# Side-chain swaps in a nanobody against an ABM domain-containing protein

The target, an ABM domain-containing protein from Actinomycetes: MLLVCGFTVPDAETAEFTAQANRSIELLTAQQGCQRALLGHSADEPTQWVLTVEFASVVAYRRAMSPFDVREHVIPFLSRGEAAAYEVVADATDGHVQQHTSVIATDAATVRPSDASGPATPRP

The starting binder, a 116-residue nanobody: QLQLVESGGGLVQAGGSLRLSCTASGSTDLIGWFRQGPGKEREFVAYIFISEGGKYYADSVKGRFTISRDNAKNTLYLQMNSLKSEDTAVYYCAATTYDYPAVFVWGKGTRVTVSS

Folding the sequences together gives this model.
């Protein structure tokens, strides 16, 4: 699971924004199943920032957002930007790509939609 | 999919009052009000955590604005008293769900104009 949040931050607010971002990264990466967070500042557009947060699974993502201090500080911080969640379908380390079977579990505890369909829907 | 519909915006004189409403089409985990004034960034106004019932306000509105919720109607309210020209903005209802707690769903907004 990959959470991506883009922000537009005026230069005068950079110090306050960075402090809030660092606090949110600290809280999130302390959670079990939060693997990495990266705060990027755009090389081309000085007001543009991006936060990426990597979670082991959708369940890990939801668990990481459950503690009160995370919800109180992190969720309102992310509301300053535009957040979107992505299922990770491939990753690579040292030139070795791993593909992941897509698990479309958009609801908590949902089993894969293909359970009733079996292997690929037959064509007549 | 969760949908949010705001209402109650309008023109009001400074010192006046206005109540905003937001009806949600489904379950929410956090729901609140955000605003964007002319030439400004979107800023937090007030929000509620549904499960804990905790209410949070921006310093600029404390003592003047009250957030509340009618569970039966799945409707969020913002009572705005002692309005100032600085409160002129488009007010957005926004919410997260349990499934995607960091991803906000935004309403289309309702305009509030405070005349001096």
């Amino acid at each position: 699971m990959l959470l991506v949040c883009g922000f537009t931050v005026p230069d005068a607010e950079t110090a306050e924004f960075t402090a809030q971002a660092n606090r949110s990264i600290e809280l999130l990466t302390a959670q079990q199943g939060c693997q990495r967070a990266l705060l990027g500042h755009s090389a081309d557009e000085p007001t543009q920032w991006v936060l990426t947060v990597e979670f082991a699974s959708v369940v890990a993502y939801r668990r990481a957002m459950s503690p009160f201090d995370v919800r109180e500080h992190v969720i309102p911080f992310l509301s300053r930007g535009e957040a979107a969640a992505y299922e990770v379908v491939a990753d690579a380390t040292d030139g070795h790509v791993q593909q992941h079977t897509s698990v479309i579990a958009t609801d908590a505890a949902t089993v894969r939609p293909s359970d009733a369909s079996g292997p690929a829907t037959p064509r007549p | 999919q969760l949908q949010l519909v705001e209402s109650g915006g309008g023109l009001v004189q400074a010192g006046g009052s206005l109540r905003l409403s937001c009806t949600a089409s489904g379950s929410t985990d956090l729901i609140g009000w955000f605003r964007q004034g002319p030439g400004k960034e979107r800023e937090f106004v007030a929000y509620i955590f549904i499960s804990e019932g905790g209410k949070y306000y921006a310093d600029s509105v404390k003592g003047r604005f009250t957030i509340s919720r009618d569970n039966a109607k799945n409707t969020l309210y913002l009572q705005m008293n002692s309005l100032k020209s600085e409160d002129t903005a488009v007010y957005y209802c926004a919410a997260t769900t349990y499934d995607y707690p960091a991803v906000f769903v935004w309403g289309k907004g309702t305009r509030v104009t405070v005349s001096s």

The site lay mainly on the target's helices, where Tyr61, Met65, Ile75 and Pro76 offered nonpolar surface and Arg62 and Arg71 carried positive charge. It extended onto a strand bearing Glu82 and the small side chains of Ala83 to Ala85. Residues are numbered sequentially along each chain, without an antibody numbering scheme.

All structures and binding effects described here came from computation, not from measurement. Each trial made a swap in the best design so far, called the reference, which was replaced only when a variant outranked it.

## Trial 1: E52D

Binder Glu52, in CDR2, formed a salt bridge with target Arg71. With E52D, predicted affinity improved, and the variant became the reference. Asp52 kept the bridge with a side chain one methylene shorter, which may have had less flexibility to lose on binding.

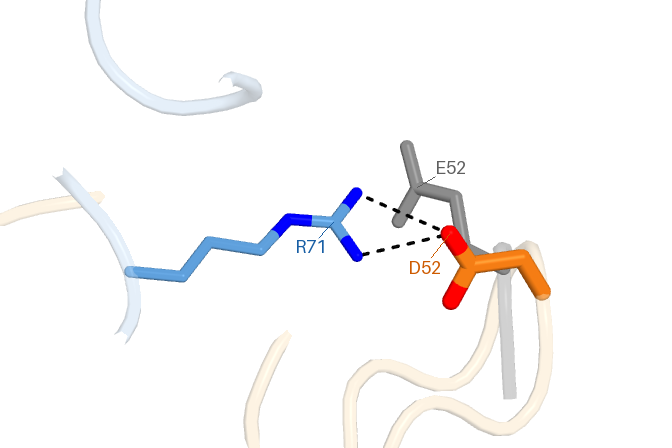
E52D beside target Arg71, with the old binder laid onto the new pose, the old side chain gray, the new one orange and the target blue. Here and below, any dashes link polar atoms that lie close in one sampled model; only those that persist from model to model count as bonds in the text.

## Trial 2: T97W

Binder Thr97, in CDR3, had no stable contact with the target. The T97W variant was predicted to perform worse than the reference. Trp97 found no partner either. Binder Tyr100 gained contact with target Tyr61, but binder Asp99 and Ala102 lost packing against target Arg62 and Leu3, respectively, suggesting that the bulky indole disturbed the loop.

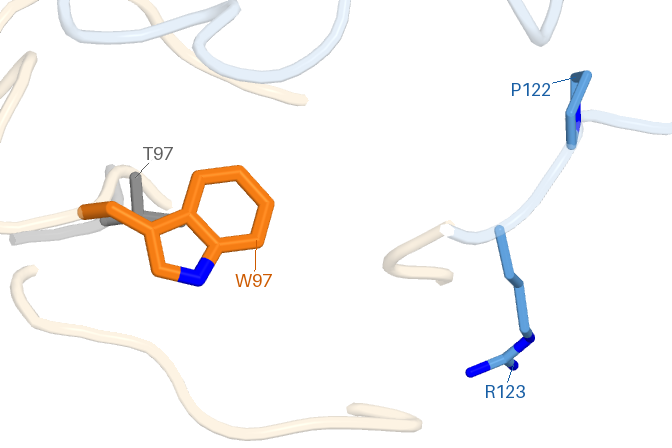
T97W with target Pro122 and Arg123.

## Trial 3: P101S

Binder Pro101, in CDR3, rested against target Tyr61, Arg62 and Met65. Adding P101S was expected to weaken binding. Ser101 still touched Met65, and its backbone hydrogen-bonded to Tyr61, but both it and binder Asp99 lost packing against Arg62. The new bond probably could not replace the proline ring's rigidity and nonpolar surface.

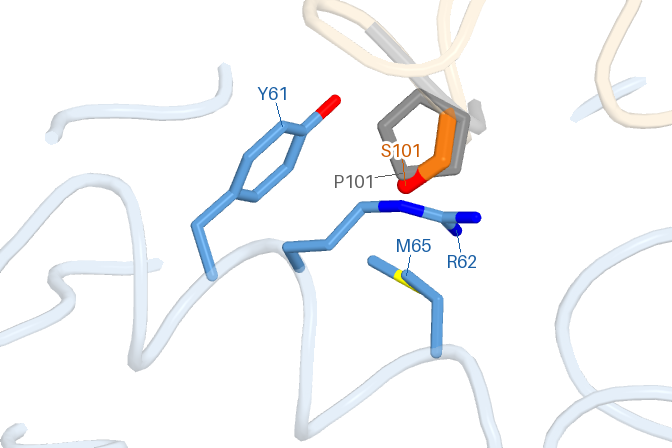
P101S with target Tyr61, Arg62 and Met65.

## Trial 4: V103S

Binder Val103, also in CDR3, lay against Ala83 and Ala84 of the target's strand. The V103S variant's computed affinity was about unchanged. Ser103 hydrogen-bonded to the backbone of target Ala85, and binder Tyr100 and Ala102 gained contacts, while binder Phe104 lost target Ile75. Gains and losses apparently balanced.

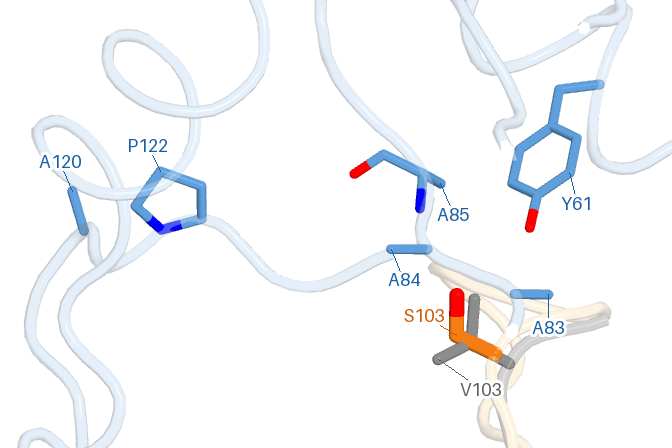
V103S with target Tyr61 and Ala83 to Ala85.

## Trial 5: V103Y

V103Y placed an aromatic ring where the binder's valine had met target Ala83 and Ala84. In the model, this swap appeared unfavorable to binding. Tyr103 only grazed those alanines and target Tyr61, although binder Phe104 gained contact with target Leu78. The ring was probably too large to settle against the strand.

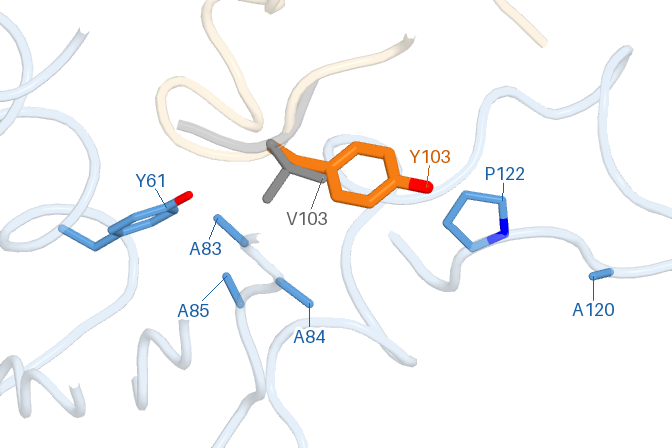
V103Y with target Tyr61 and Ala83 to Ala85.

## Trial 6: P101F

P101F replaced the binder proline that touched target Tyr61, Arg62 and Met65. Predicted affinity worsened. Phe101 held no lasting contact, and binder Asp99 and Phe104 lost packing against target Arg62 and Ile75, respectively. With both a small polar residue and a large nonpolar one falling short, proline's particular shape seemed to matter.

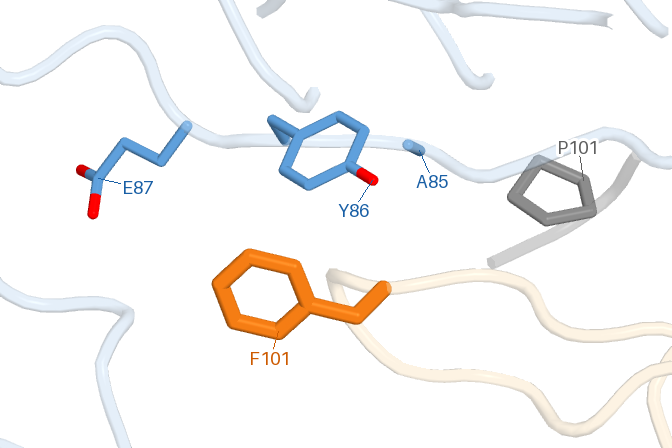
P101F with target Ala85, Tyr86 and Glu87, the old binder laid onto the new pose.

## Trial 7: Y100N

Binder Tyr100, in CDR3, leaned on target Ala85. The Y100N variant was predicted to outperform the reference and took its place. Asn100 hydrogen-bonded to target Tyr61, and binder Ala102 gained both packing and a backbone hydrogen bond with the same tyrosine. The smaller amide likely let the loop fit more closely around it.

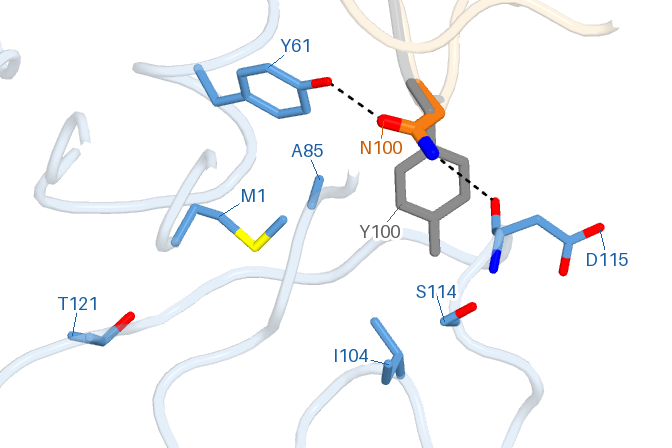
Y100N with target residues including Met1, Tyr61 and Ala85.

## Trial 8: D52S

Binder Asp52 paired with target Arg71. Adding D52S was expected to make binding weaker. Ser52 had no consistent partner, and a new backbone hydrogen bond from binder Asp99 to target Arg62 did not compensate. The likely cost was the salt bridge, which both acidic residues had supplied at position 52.

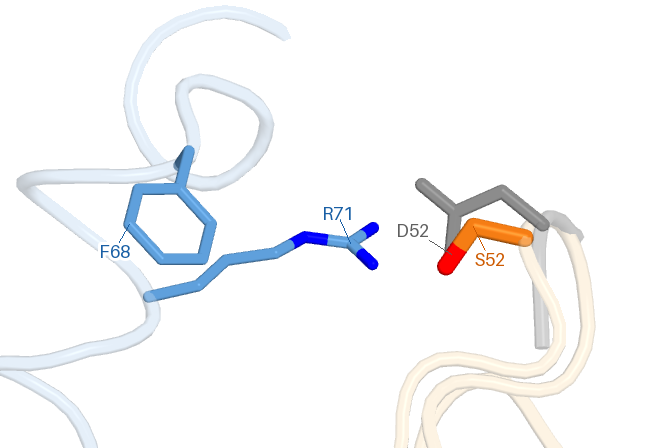
D52S with target Phe68 and Arg71.

## Trial 9: D99N

Binder Asp99, in CDR3, lay against target Arg62 and formed a salt bridge with it. The D99N variant's modelled affinity was roughly maintained. Asn99 hydrogen-bonded to that arginine, while binder Tyr56 lost contact with target Glu72. A neutral polar partner seemed sufficient here.

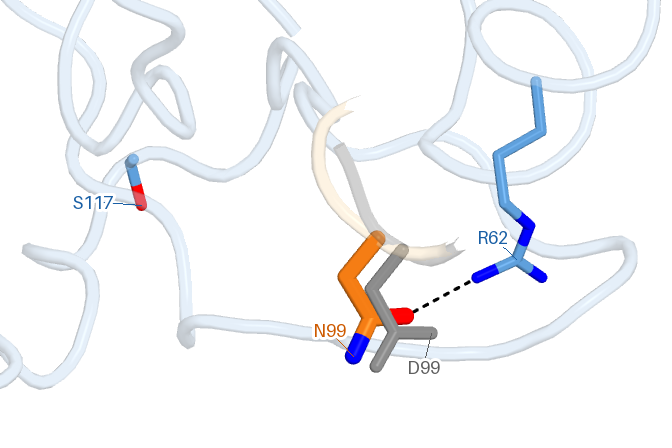
D99N with target Arg62 and Ser117.

## Trial 10: F49W

Binder Phe49, in CDR2, sat against target Arg71. Placed in the reference, F49W seemed inconsequential for predicted binding. Trp49 kept that contact, and a salt bridge appeared between binder Glu41 and target Arg80. Either aromatic side chain could apparently cover Arg71 adequately.

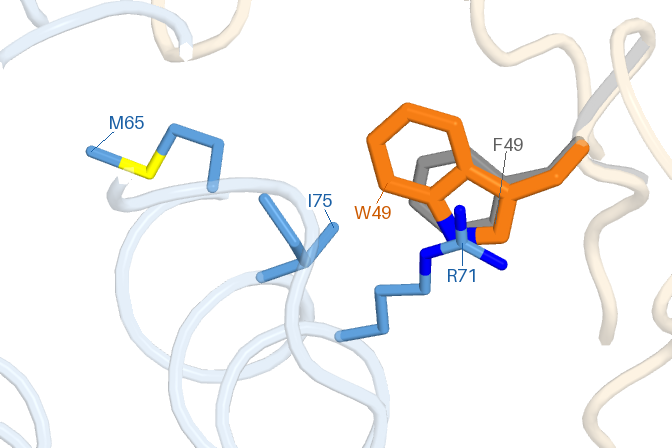
F49W with target Met65, Arg71 and Ile75.

## Trial 11: A102L

Binder Ala102 touched target Leu3, Tyr61 and Met65, with a backbone hydrogen bond to Tyr61. With A102L, computed affinity stayed about level. Leu102 additionally reached target Phe55 and Leu78, and contacts formed elsewhere, but the backbone bond disappeared and binder Pro101 lost target Met65. These losses may have offset the extra nonpolar packing.

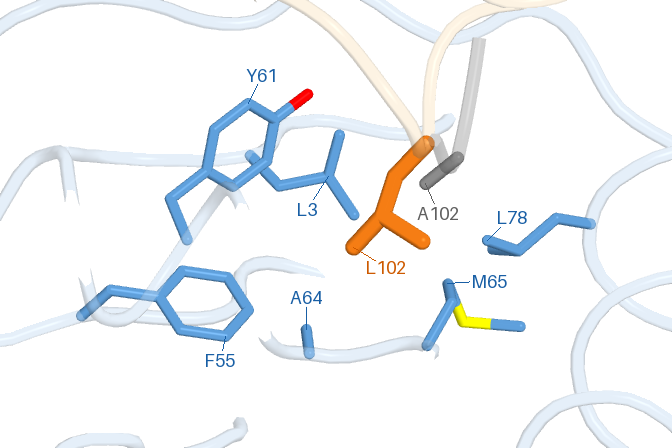
A102L with target Leu3, Phe55, Tyr61, Met65 and Leu78.

## Trial 12: Y47F

Binder Tyr47, at the edge of CDR2, contacted target Ile75 and Pro76 and hydrogen-bonded to the backbone of target Arg71. The Y47F variant was predicted to perform on par with the reference. Phe47 lost the bond but retained the packing, suggesting that the hydroxyl contributed little.

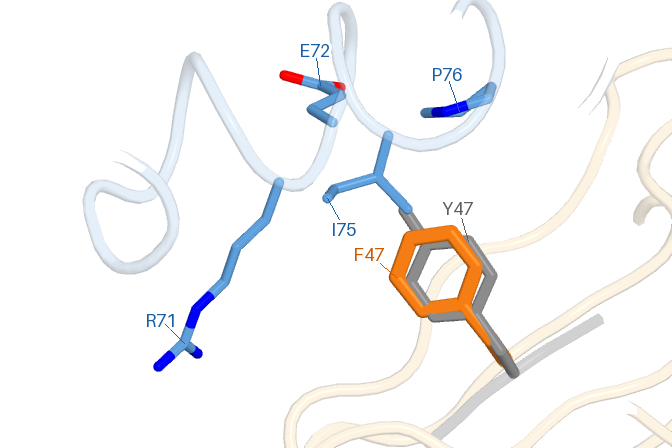
Y47F with target Arg71, Glu72, Ile75 and Pro76.

## Trial 13: S51A

Binder Ser51, in CDR2, made no persistent contact with the target. Adding S51A was expected to leave binding much the same. Ala51 likewise had no partner, so the swap presumably removed nothing that the interface used.

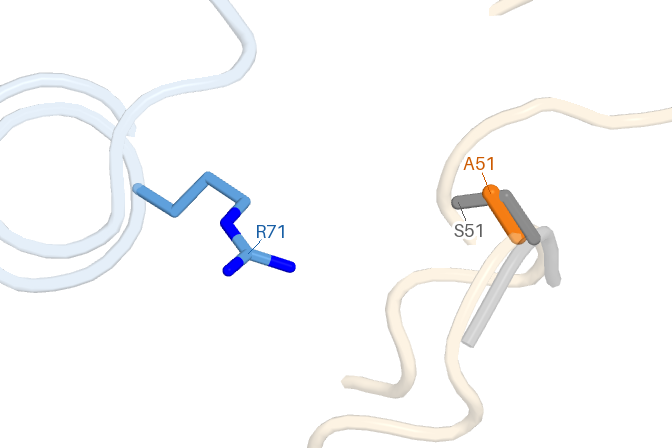
S51A with target Arg71.

## Trial 14: V103D

V103D introduced a charge where binder Val103 touched target Ala83 and Ala84. The variant's predicted affinity decreased sharply. Asp103 merely brushed Ala83, binder Asn100 lost its hydrogen bond to target Tyr61, and binder Ala102 lost target Met65. Since neutral serine had been tolerated, the likely problem was stripping water from a carboxylate that gained no charged partner.

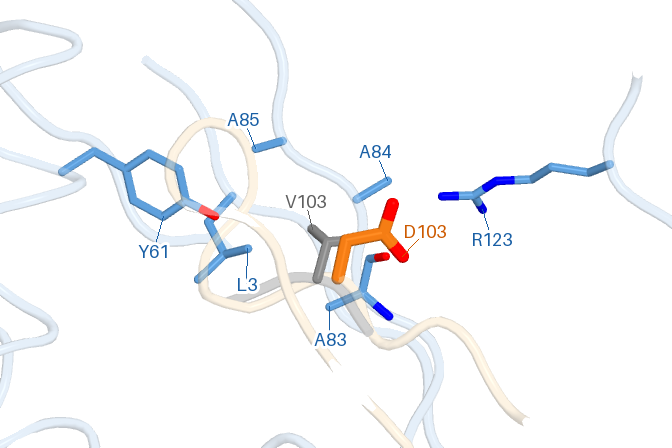
V103D with target Leu3, Tyr61 and Ala83 to Ala85.

## Trial 15: D29F

Binder Asp29, in CDR1, had paired with target Arg71 in the starting design but had no stable contact in the reference. In the model, D29F appeared strongly favorable to binding, and the variant became the reference. Phe29 settled against target Met65, while binder Tyr47 and Phe49 gained packing with target Arg71 and Ser66, respectively. Trading an idle charge for a ring on methionine's nonpolar side chain plausibly explained the gain.

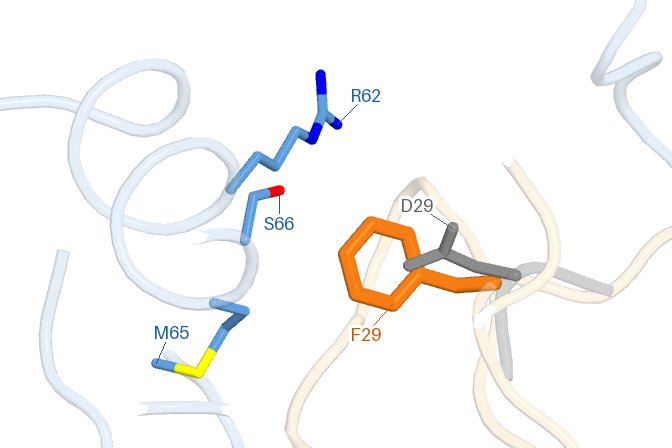
D29F with target Arg62, Met65 and Ser66.

## Trial 16: D99Y

Binder Asp99 still formed a salt bridge with target Arg62. With D99Y, predicted affinity was essentially maintained. Tyr99 lay against the arginine instead. Together with the asparagine result, this suggested that several kinds of contact could serve about equally well here.

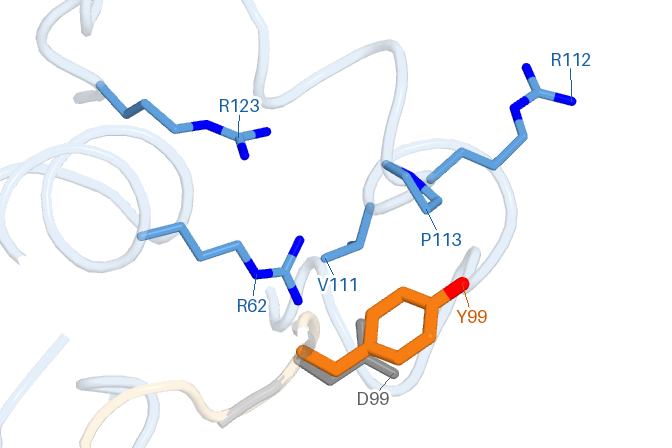
D99Y with target residues including Arg62, Arg112 and Pro113.

## Trial 17: N100Q

Binder Asn100 hydrogen-bonded to target Tyr61. The N100Q variant performed about as well as the reference in the calculations. Gln100 preserved the bond, so the amide group probably mattered more than its exact reach.

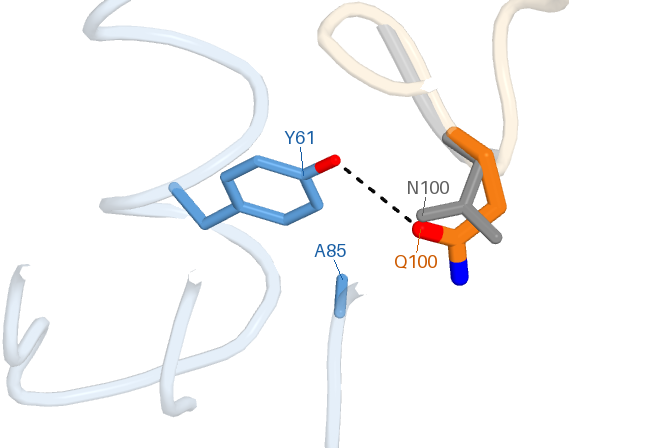
N100Q with target Tyr61 and Ala85.

## Trial 18: F49V

Binder Phe49 now spanned target Ser66 and Arg71. Adding F49V was expected to weaken binding. Val49 reached only Arg71. Binder Tyr47 and Tyr98 lost packing against target Arg71 and Arg62, respectively, although contacts formed with target Ile75 and Pro76. Given that tryptophan had been tolerated, valine probably offered too little surface.

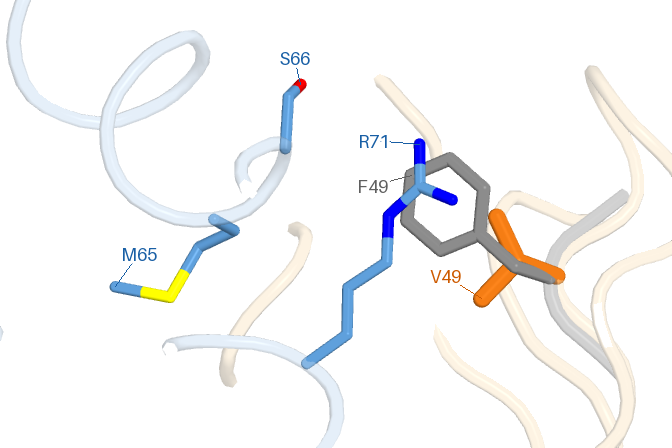
F49V with target Met65, Ser66 and Arg71.

## What the target wants from a binder

The best design carried D29F+E52D+Y100N and was predicted to bind far better than the starting nanobody, with a confidently modelled interface.

Its sequence: QLQLVESGGGLVQAGGSLRLSCTASGSTFLIGWFRQGPGKEREFVAYIFISDGGKYYADSVKGRFTISRDNAKNTLYLQMNSLKSEDTAVYYCAATTYDNPAVFVWGKGTRVTVSS

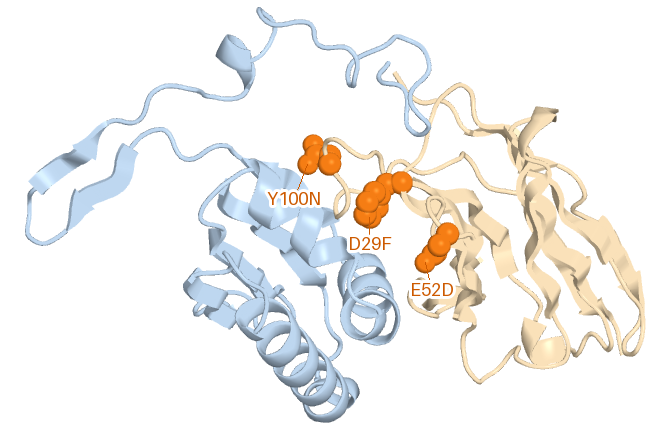
The whole final complex, with the target pale blue, the binder pale orange and the side chains from D29F+E52D+Y100N as orange spheres.

The predictions favored a binder that engaged target Met65, Arg71 and Tyr61 with complementary chemistry. Met65 suited nonpolar cover, from phenylalanine at binder position 29 alongside Pro101 and Ala102. Arg71 suited an acid at binder position 52, preferably aspartate, and an aromatic ring at 49. Tyr61 suited a hydrogen-bonding amide at binder position 100. Against the target's alanine strand, a compact, uncharged residue at binder position 103 fared best. Binder Phe34, Arg42 and Phe104 also contacted the region around target Ser79, but they were never swapped, so their contribution remained untested.

The predictions allowed latitude at binder positions 47, 51, 99 and 102, where the swaps tried made little difference. They disfavored replacing Pro101, removing the charge at 52, shrinking 49 to valine, or placing a large ring at 97 or 103. Above all, they argued against an unpaired negative charge at binder position 103.